Antibody variants against a mycobacterial DUF3887 protein

Target, a DUF3887 domain-containing protein from Mycobacteriaceae: MAAAITALGIGVALGAAPGATAADAPDQVALTTIDDIAAGNYAAVTARFDPELQKRLSPKALQQVWDGYQRTFGAYQSHGGPEDTARGDLTVVNVPLQMDRMPGQFRVKIHPDGTIAGVYFLREGVPVP

Starting antibody Fv: VH: EVQLVQSGAEVKKPGASVKVSCKASGYFSDLDEYHWVRQAPGQGLEWIGGIIRVFDFRKYRRKFQGRVTMTADTSTSTVYMELSSLRSEDTAVYYCTRGRHIKDRELIGYWGQGTLVTVSS VL: DVQVTQSPSSLSASVGDRVTITCRSSQSLLDRRGNNLLSWYLHKPGKAPQLLIYGASNRASGVPDRFSGSGSGTDFTLTISSLQPEDFATYYCLQDYSVRPTFGQGTKVEIK

The two are predicted to dock like this:
Amino acid sequence: MAAAITALGIGVALGAAPGATAADAPDQVALTTIDDIAAGNYAAVTARFDPELQKRLSPKALQQVWDGYQRTFGAYQSHGGPEDTARGDLTVVNVPLQMDRMPGQFRVKIHPDGTIAGVYFLREGVPVP
Amino acid sequence: EVQLVQSGAEVKKPGASVKVSCKASGYFSDLDEYHWVRQAPGQGLEWIGGIIRVFDFRKYRRKFQGRVTMTADTSTSTVYMELSSLRSEDTAVYYCTRGRHIKDRELIGYWGQGTLVTVSS
Amino acid sequence: DVQVTQSPSSLSASVGDRVTITCRSSQSLLDRRGNNLLSWYLHKPGKAPQLLIYGASNRASGVPDRFSGSGSGTDFTLTISSLQPEDFATYYCLQDYSVRPTFGQGTKVEIK
Repeated sequence: MAAAITALGIGVALGAAPGATAADAPDQVALTTIDDIAAGNYAAVTARFDPELQKRLSPKALQQVWDGYQRTFGAYQSHGGPEDTARGDLTVVNVPLQMDRMPGQFRVKIHPDGTIAGVYFLREGVPVP
Repeated sequence: EVQLVQSGAEVKKPGASVKVSCKASGYFSDLDEYHWVRQAPGQGLEWIGGIIRVFDFRKYRRKFQGRVTMTADTSTSTVYMELSSLRSEDTAVYYCTRGRHIKDRELIGYWGQGTLVTVSS
Repeated sequence: DVQVTQSPSSLSASVGDRVTITCRSSQSLLDRRGNNLLSWYLHKPGKAPQLLIYGASNRASGVPDRFSGSGSGTDFTLTISSLQPEDFATYYCLQDYSVRPTFGQGTKVEIK
């Protein structure tokens, strides 16, 4: 379904290109985000959050979540390719994570304007609700 | 200071299920790691499983796989353990436990008072 | 699965004695950051277990100085420098290196 792309009446720059798939731009947001998290660039990540998420998740809080995830799942090693799922006007991107104790997944909910509505560190196999 | 308060003693028949609750007083976070540990009469401590709600993470000792379910309710600051298909050898004191801090290397630092579950005919 | 084995299974001691308990792991418990994921607990009948040592050598808050932990990799030791009346209990090591933590079988410290 191209509904997210066809909803370009909202004026989002990535959405102004009808031929671009939601997978290209949201995938790049998600992959850049996990790479920034792995590099310790938490402030760069939270700068991409929408205002509501910024209130709930500071750079320090994000670091604490990531540190806890790595305690449980082991140290981060690499990520796999993203998989997109549409939910209303949001694109939900799941990125498989290779961790040294057990695999996980990184989930990002992304607005049509490219800002982040939510981030989640999960066990492997959690479906998009 | 965190205090873990568990539900009261239970007497069950073989084949039944038991659900033990563990309420945390003070700070409760979905990031906290909770575990259940038991001690049967004359036996040592035995880890049963653990839960971290925010990661949707649950891990159980293999011998309990299929018989144990661990859940958490952030709104009531409570974690639960349900053990089904009870046998006489499941008679034990069941403890809930929690790490002191998420970034610490401590797995189990706070303990509930224990819940005696007796399985008898 | 990671196994930890304690020695001895029991011991008798008097107040004031130095007590040493060992815990041996089937594989190294040293993580990439240089931390040993091994803890020691004290357990008395009718009471909840009590954390004594975490990270092989770090004394938990409120634990007296007579308790110390040492070791790295696969071999770990809990030492009680001068045994007190309240120290008669069963002691357990716990590995948290693997996804499924495991306790040692316990060491019972009894009054001589």

Binder residues are marked VH or VL and numbered sequentially along each chain; unmarked residues belong to the target. All structures and effects on binding described here come from computational prediction, not from laboratory measurement.

The site combines a helix, a strand and nearby loops of the target. In CDR-H2 of the starting design, VH Phe55 rests on Gly68, Tyr69 and Phe73 of the helix and Phe121 of the strand, with VH Ile52, VH Asp56 and VH Phe57 making contacts alongside it. CDR-L3 meets the loop carrying Arg101 and Met102. Each variant is made from, and compared with, the current lead, which at first is the starting design.

1. Could VH F55W cost the binder some of its grip on the target? Prediction: Yes, the grip loosens. The phenylalanine sits against Gly68, Tyr69, Phe73 and Phe121, and its backbone hydrogen-bonds to that of Arg123. With tryptophan, the binder cannot be placed reliably, so the new contacts are unknown. The double ring may be too bulky for this aromatic patch. The starting design remains the current lead.

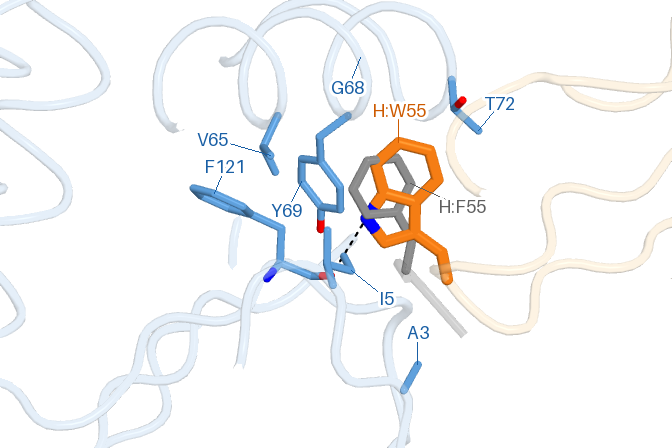
VH F55W, with the old side chain in gray, the new one in orange and target residues, including Gly68, Tyr69 and Phe121, in blue. The close-ups each come from a single predicted structure, whose polar contacts are dashed; a bond that most other predictions lack is treated as absent in the text.

2. What are VH L31I and VH F55H together likely to do to binding? Prediction: Likely diminish it. VH Leu31, in CDR-H1, has no consistent contact beforehand, whereas VH Phe55 fills the aromatic patch. The variant yields no dependable bound structure. A smaller, more polar histidine plausibly suits that patch less well, but the effects of the two mutations cannot be separated. Neither is kept.

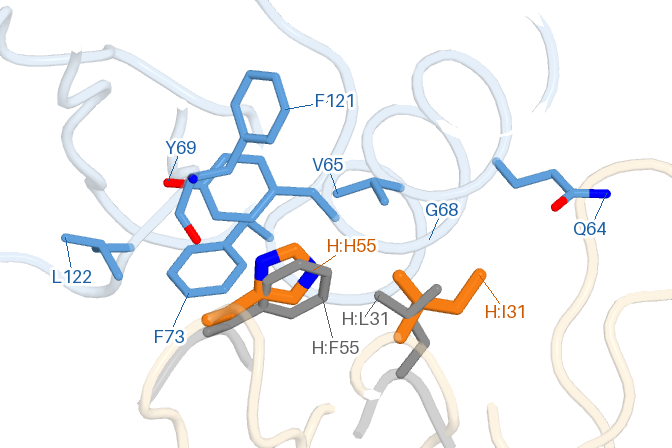
VH L31I and VH F55H, shown with Val65, Tyr69, Phe73 and Phe121.

3. Does VH D56E bring about stronger binding than that of the current lead? Prediction: Yes, stronger binding results. The aspartate forms a salt bridge and a backbone hydrogen bond with Arg123 and lies against Val126. Glutamate gives up the salt bridge, keeps the other two contacts and also reaches Leu122. Its extra methylene may supply nonpolar packing worth more here than the charge pair. This variant becomes the current lead.

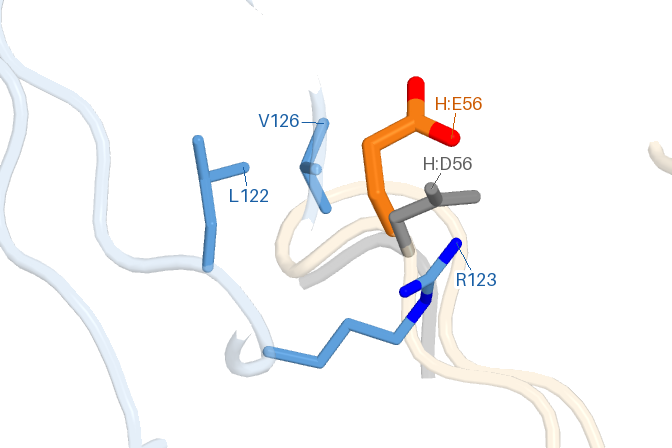
VH D56E beside Leu122, Arg123 and Val126.

4. Does VH F57G strengthen or weaken the complex with the target? Prediction: Weakens it greatly. The phenyl ring covers Thr72, Phe73 and Met102, spanning the target's helix and loop. With glycine, no trustworthy binding arrangement emerges. Removing the side chain probably leaves this largely nonpolar surface uncovered and may also make CDR-H2 more flexible. The mutation is dropped.

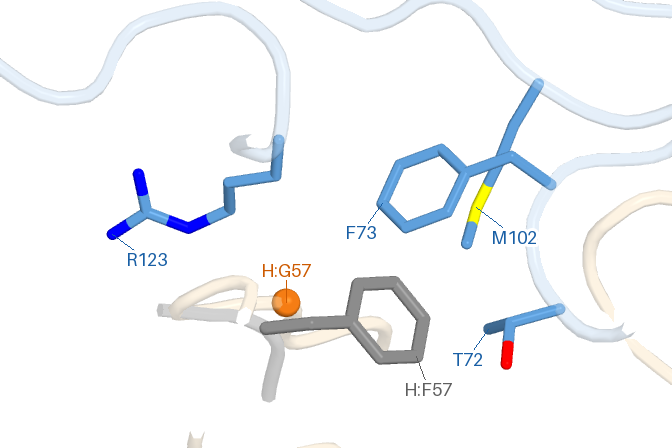
VH F57G with Thr72, Phe73, Met102 and Arg123.

5. How would you characterise the impact of VH F55M on the bound state? Prediction: The bound state is severely destabilised. Methionine is hydrophobic, but it is flexible and offers no flat ring to Tyr69, Phe73 and Phe121. The modelled complex is too uncertain to show its contacts. Taken with the tryptophan result, this suggests that the patch selects for shape as well as hydrophobicity. VH Phe55 stays.

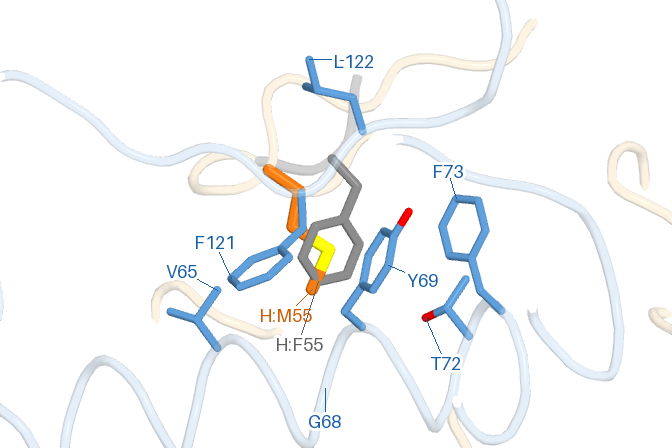
VH F55M among Gly68, Tyr69, Phe73 and Phe121.

6. What do VH K103G and VH D104P together do to the strength of the complex? Prediction: They strengthen it. Both lie in CDR-H3. Before and after, VH position 103 has no lasting contact and VH position 104 only grazes Arg71, so contacts do not explain the gain. Glycine and proline often favor tight turns and may help shape the loop, though neither can be credited alone. Both pass into the current lead.

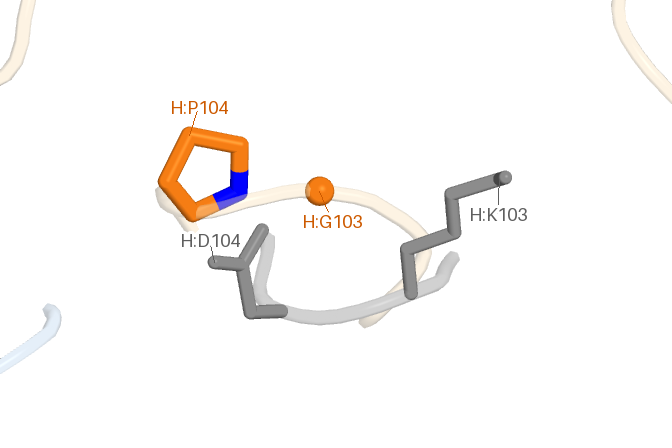
VH K103G and VH D104P, with the earlier binder superimposed on the new pose.

7. Could VH P104W cost the binder some of its hold on the target? Prediction: Yes, the hold loosens. Proline brushes Arg71, while tryptophan finds no stable partner. The binder shifts, and VH Arg105 no longer lies near Arg101. Parting two positive charges might seem helpful, but any benefit appears to be outweighed, perhaps by losing proline's restraint on the loop. The proline is retained.

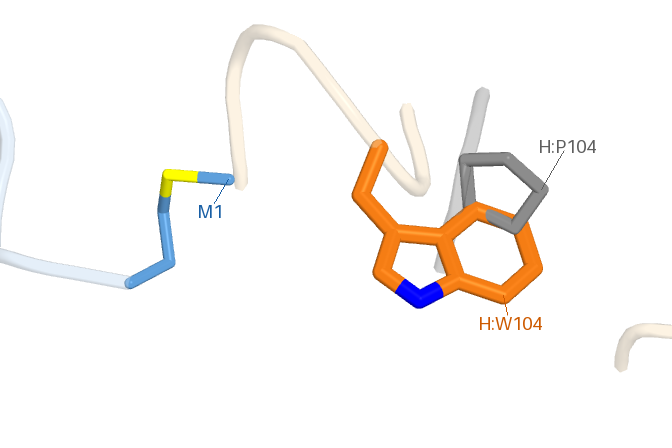
VH P104W with Met1, the earlier binder overlaid on the new pose.

8. What is VH Y27F likely to do to binding? Prediction: Likely diminish it. This CDR-H1 position makes no regular contact with the target as either residue. Even so, the binder settles differently and VH Glu56 loses its packing against Leu122. The tyrosine hydroxyl may support the antibody's own structure, although the contacts do not establish this. The current lead is unchanged.

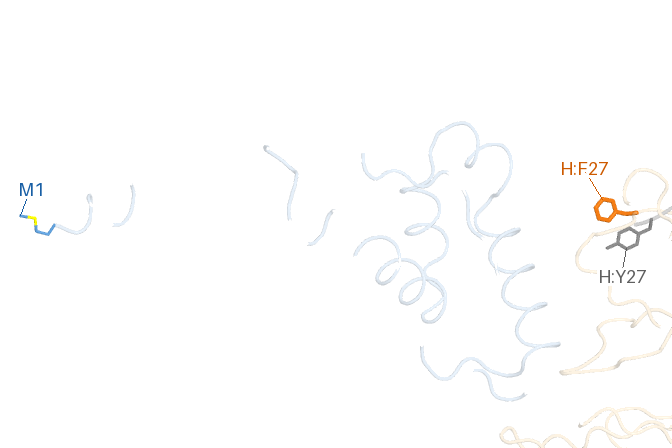
VH Y27F, shown with Met1.

9. Does VH R105W bring about stronger binding than that of the current lead? Prediction: No, binding weakens sharply. This CDR-H3 arginine hydrogen-bonds to the backbone of Arg71 and lies against Arg101 despite their shared charge. The tryptophan variant has no reliably modelled position on the target. A rigid indole probably cannot reproduce arginine's reach and hydrogen bonding. VH Arg105 is kept.

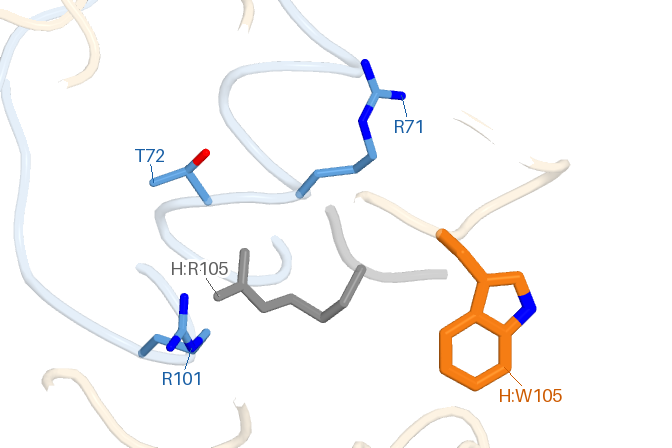
VH R105W with Arg71, Thr72 and Arg101, the variant superimposed on the earlier design's pose.

10. Does VH G109A strengthen or weaken the complex? Prediction: Weakens it. Neither residue engages the target from this spot at the base of CDR-H3, yet VL Ser98 loses its backbone hydrogen bond to Arg101. The added methyl group may disturb the loop or the way VH sits against VL. The mutation is not carried forward.

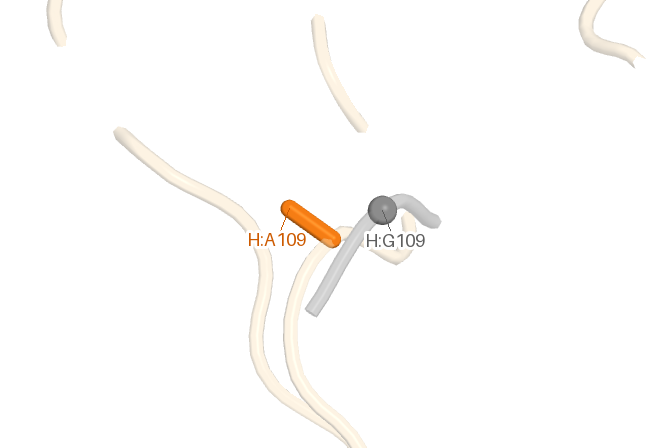
VH G109A, with no target residue near enough to be drawn.

11. How would you characterise the impact of VH F57V on the bound state? Prediction: The bound state is destabilised. Valine still touches Phe73 and Met102 but no longer Thr72, which gains a hydrogen bond from VH Glu33. That bond apparently does not compensate for a short, beta-branched side chain that may fill the space poorly. The current lead stands.

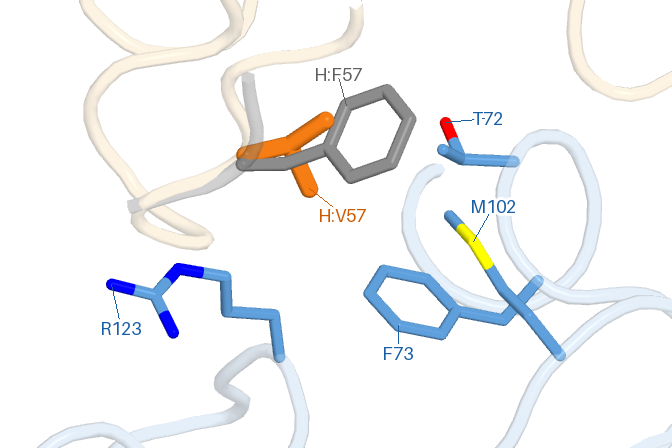
VH F57V beside Thr72, Phe73, Met102 and Arg123.

12. What does VH F57L do to the strength of the complex? Prediction: Strengthens it. Like valine, leucine keeps Phe73 and Met102 and gives up Thr72, but it also packs against Arg123. Elsewhere, VH Lys59 comes near the similarly charged Arg101. Leucine seems to provide reach that glycine and valine lack, with a shape that fits better than the flat phenyl ring. This variant becomes the current lead.

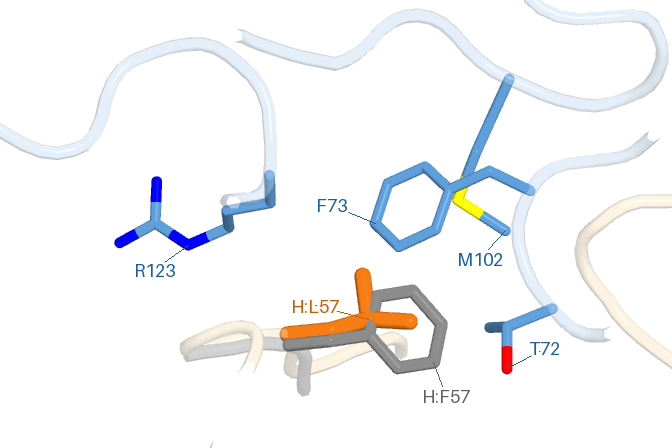
VH F57L beside Thr72, Phe73, Met102 and Arg123.

13. Could VH H101D with VH R105Q cost the binder some of its grip? Prediction: Yes, the grip loosens greatly. In the current lead, VH His101 lightly touches Arg71 and VH Arg105 sits near Arg101. Neither replacement holds a contact with the target. Making CDR-H3 less positive looks attractive beside two target arginines, but the new aspartate forms no salt bridge. Either mutation could be responsible, and both are discarded.

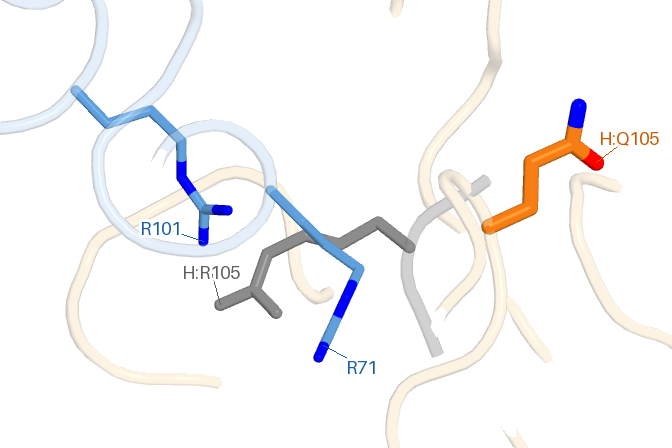
VH R105Q with Arg71 and Arg101.

14. What is VL S98G likely to do to binding? Prediction: Likely diminish it. This CDR-L3 serine makes a backbone hydrogen bond to Arg101, which glycine does not maintain. The binder moves, VL Asp96 loses its own backbone bond to Arg101, and VH Lys59 is no longer near that residue. Glycine's flexibility may unsettle a loop that binds through its main chain. The serine stays.

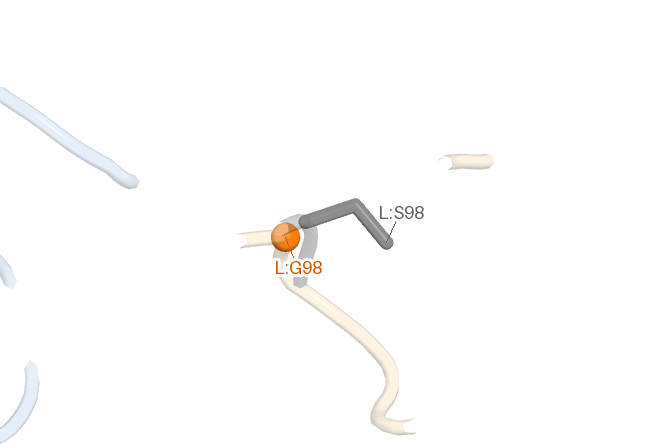
VL S98G, with no target residue close enough to appear.

15. Do VH V54E and VH R105E bring about stronger binding than that of the current lead? Prediction: No, binding weakens markedly. VH Val54, in CDR-H2, skims Thr6, Phe121 and Leu122, while glutamate there skims only the latter two. VH Glu105 does not pair with Arg101 despite their opposite charges. The binder also shifts, and VH Leu57 comes away from Arg123. A charge beside nonpolar residues and the loss of arginine could each contribute. Neither mutation is kept.

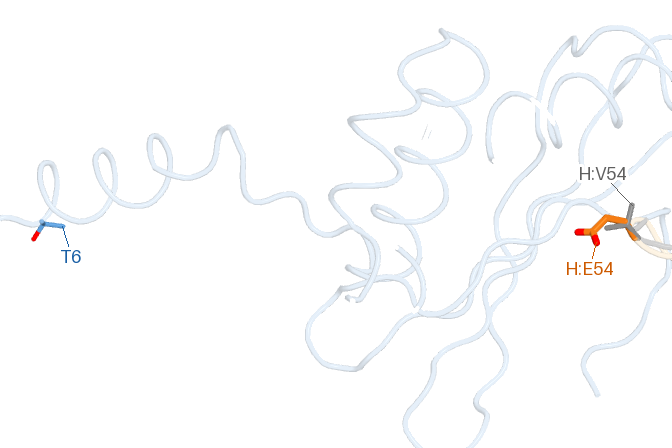
VH V54E, shown with Thr6.

16. Does VH I52V strengthen or weaken the complex with the target? Prediction: Strengthens it. Isoleucine packs against Thr72, whereas valine, one carbon smaller, only just reaches it. VL Arg32 also loses its packing against Asp100. These reduced contacts do not explain the gain, though a smaller residue might let the rest of CDR-H2 settle more comfortably. The mutation is carried forward.

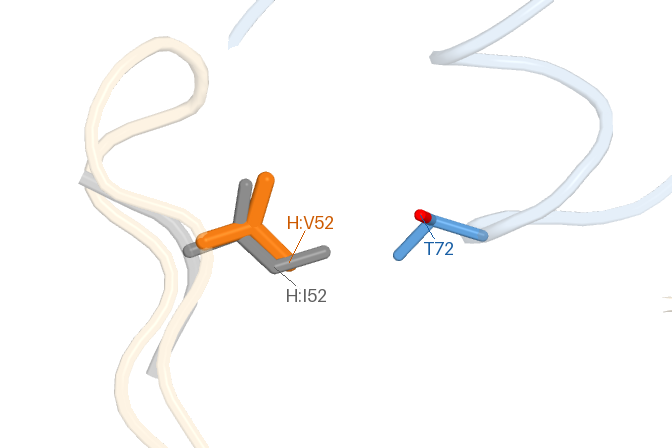
VH I52V next to Thr72.

The best design overall is variant 16, which carries I52V, D56E, F57L, K103G and D104P, all in VH. It is predicted to bind far better than the starting design, and its interface is modelled with confidence.

Final sequence: VH: EVQLVQSGAEVKKPGASVKVSCKASGYFSDLDEYHWVRQAPGQGLEWIGGIVRVFELRKYRRKFQGRVTMTADTSTSTVYMELSSLRSEDTAVYYCTRGRHIGPRELIGYWGQGTLVTVSS VL: DVQVTQSPSSLSASVGDRVTITCRSSQSLLDRRGNNLLSWYLHKPGKAPQLLIYGASNRASGVPDRFSGSGSGTDFTLTISSLQPEDFATYYCLQDYSVRPTFGQGTKVEIK

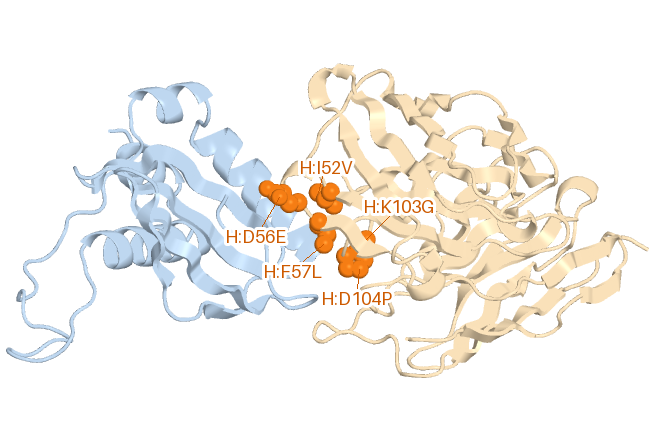
The whole final complex, with the target in pale blue, the binder in pale orange and the side chains that differ from the start as orange spheres.

Against this target, the predictions favor an interface centred on CDR-H2. They prefer phenylalanine at VH 55 for the patch formed by Tyr69, Phe73 and Phe121, glutamate at VH 56 to reach Leu122 and Val126, and leucine at VH 57 against Phe73, Met102 and Arg123. Backbone hydrogen bonds tie this loop to Arg123, and valine is preferred to isoleucine at VH 52. Nearby, VH Leu31 rests on Val65.

In CDR-H3, the predictions favor the glycine and proline pair at VH 103 and 104, with VH His101 against Arg71 and VH Arg105 spanning Arg71 and Arg101. The light chain holds the target loop: VL Asp96 and VL Ser98 make backbone hydrogen bonds to Arg101, VL Asp96 adds a salt bridge to it, VL Arg32 pairs with Asp100, and VL Val99 covers Met102.

The predictions disfavor tryptophan or methionine at VH 55, glycine or valine at VH 57, tryptophan at VH 104 and glycine at VL 98. Every variant replacing VH Arg105 is predicted to bind far worse, although only tryptophan is tested alone, so a nearby like charge is not sufficient reason to remove it. They also favor keeping VH Tyr27 and VH Gly109, where even small changes away from direct contact reduce predicted binding.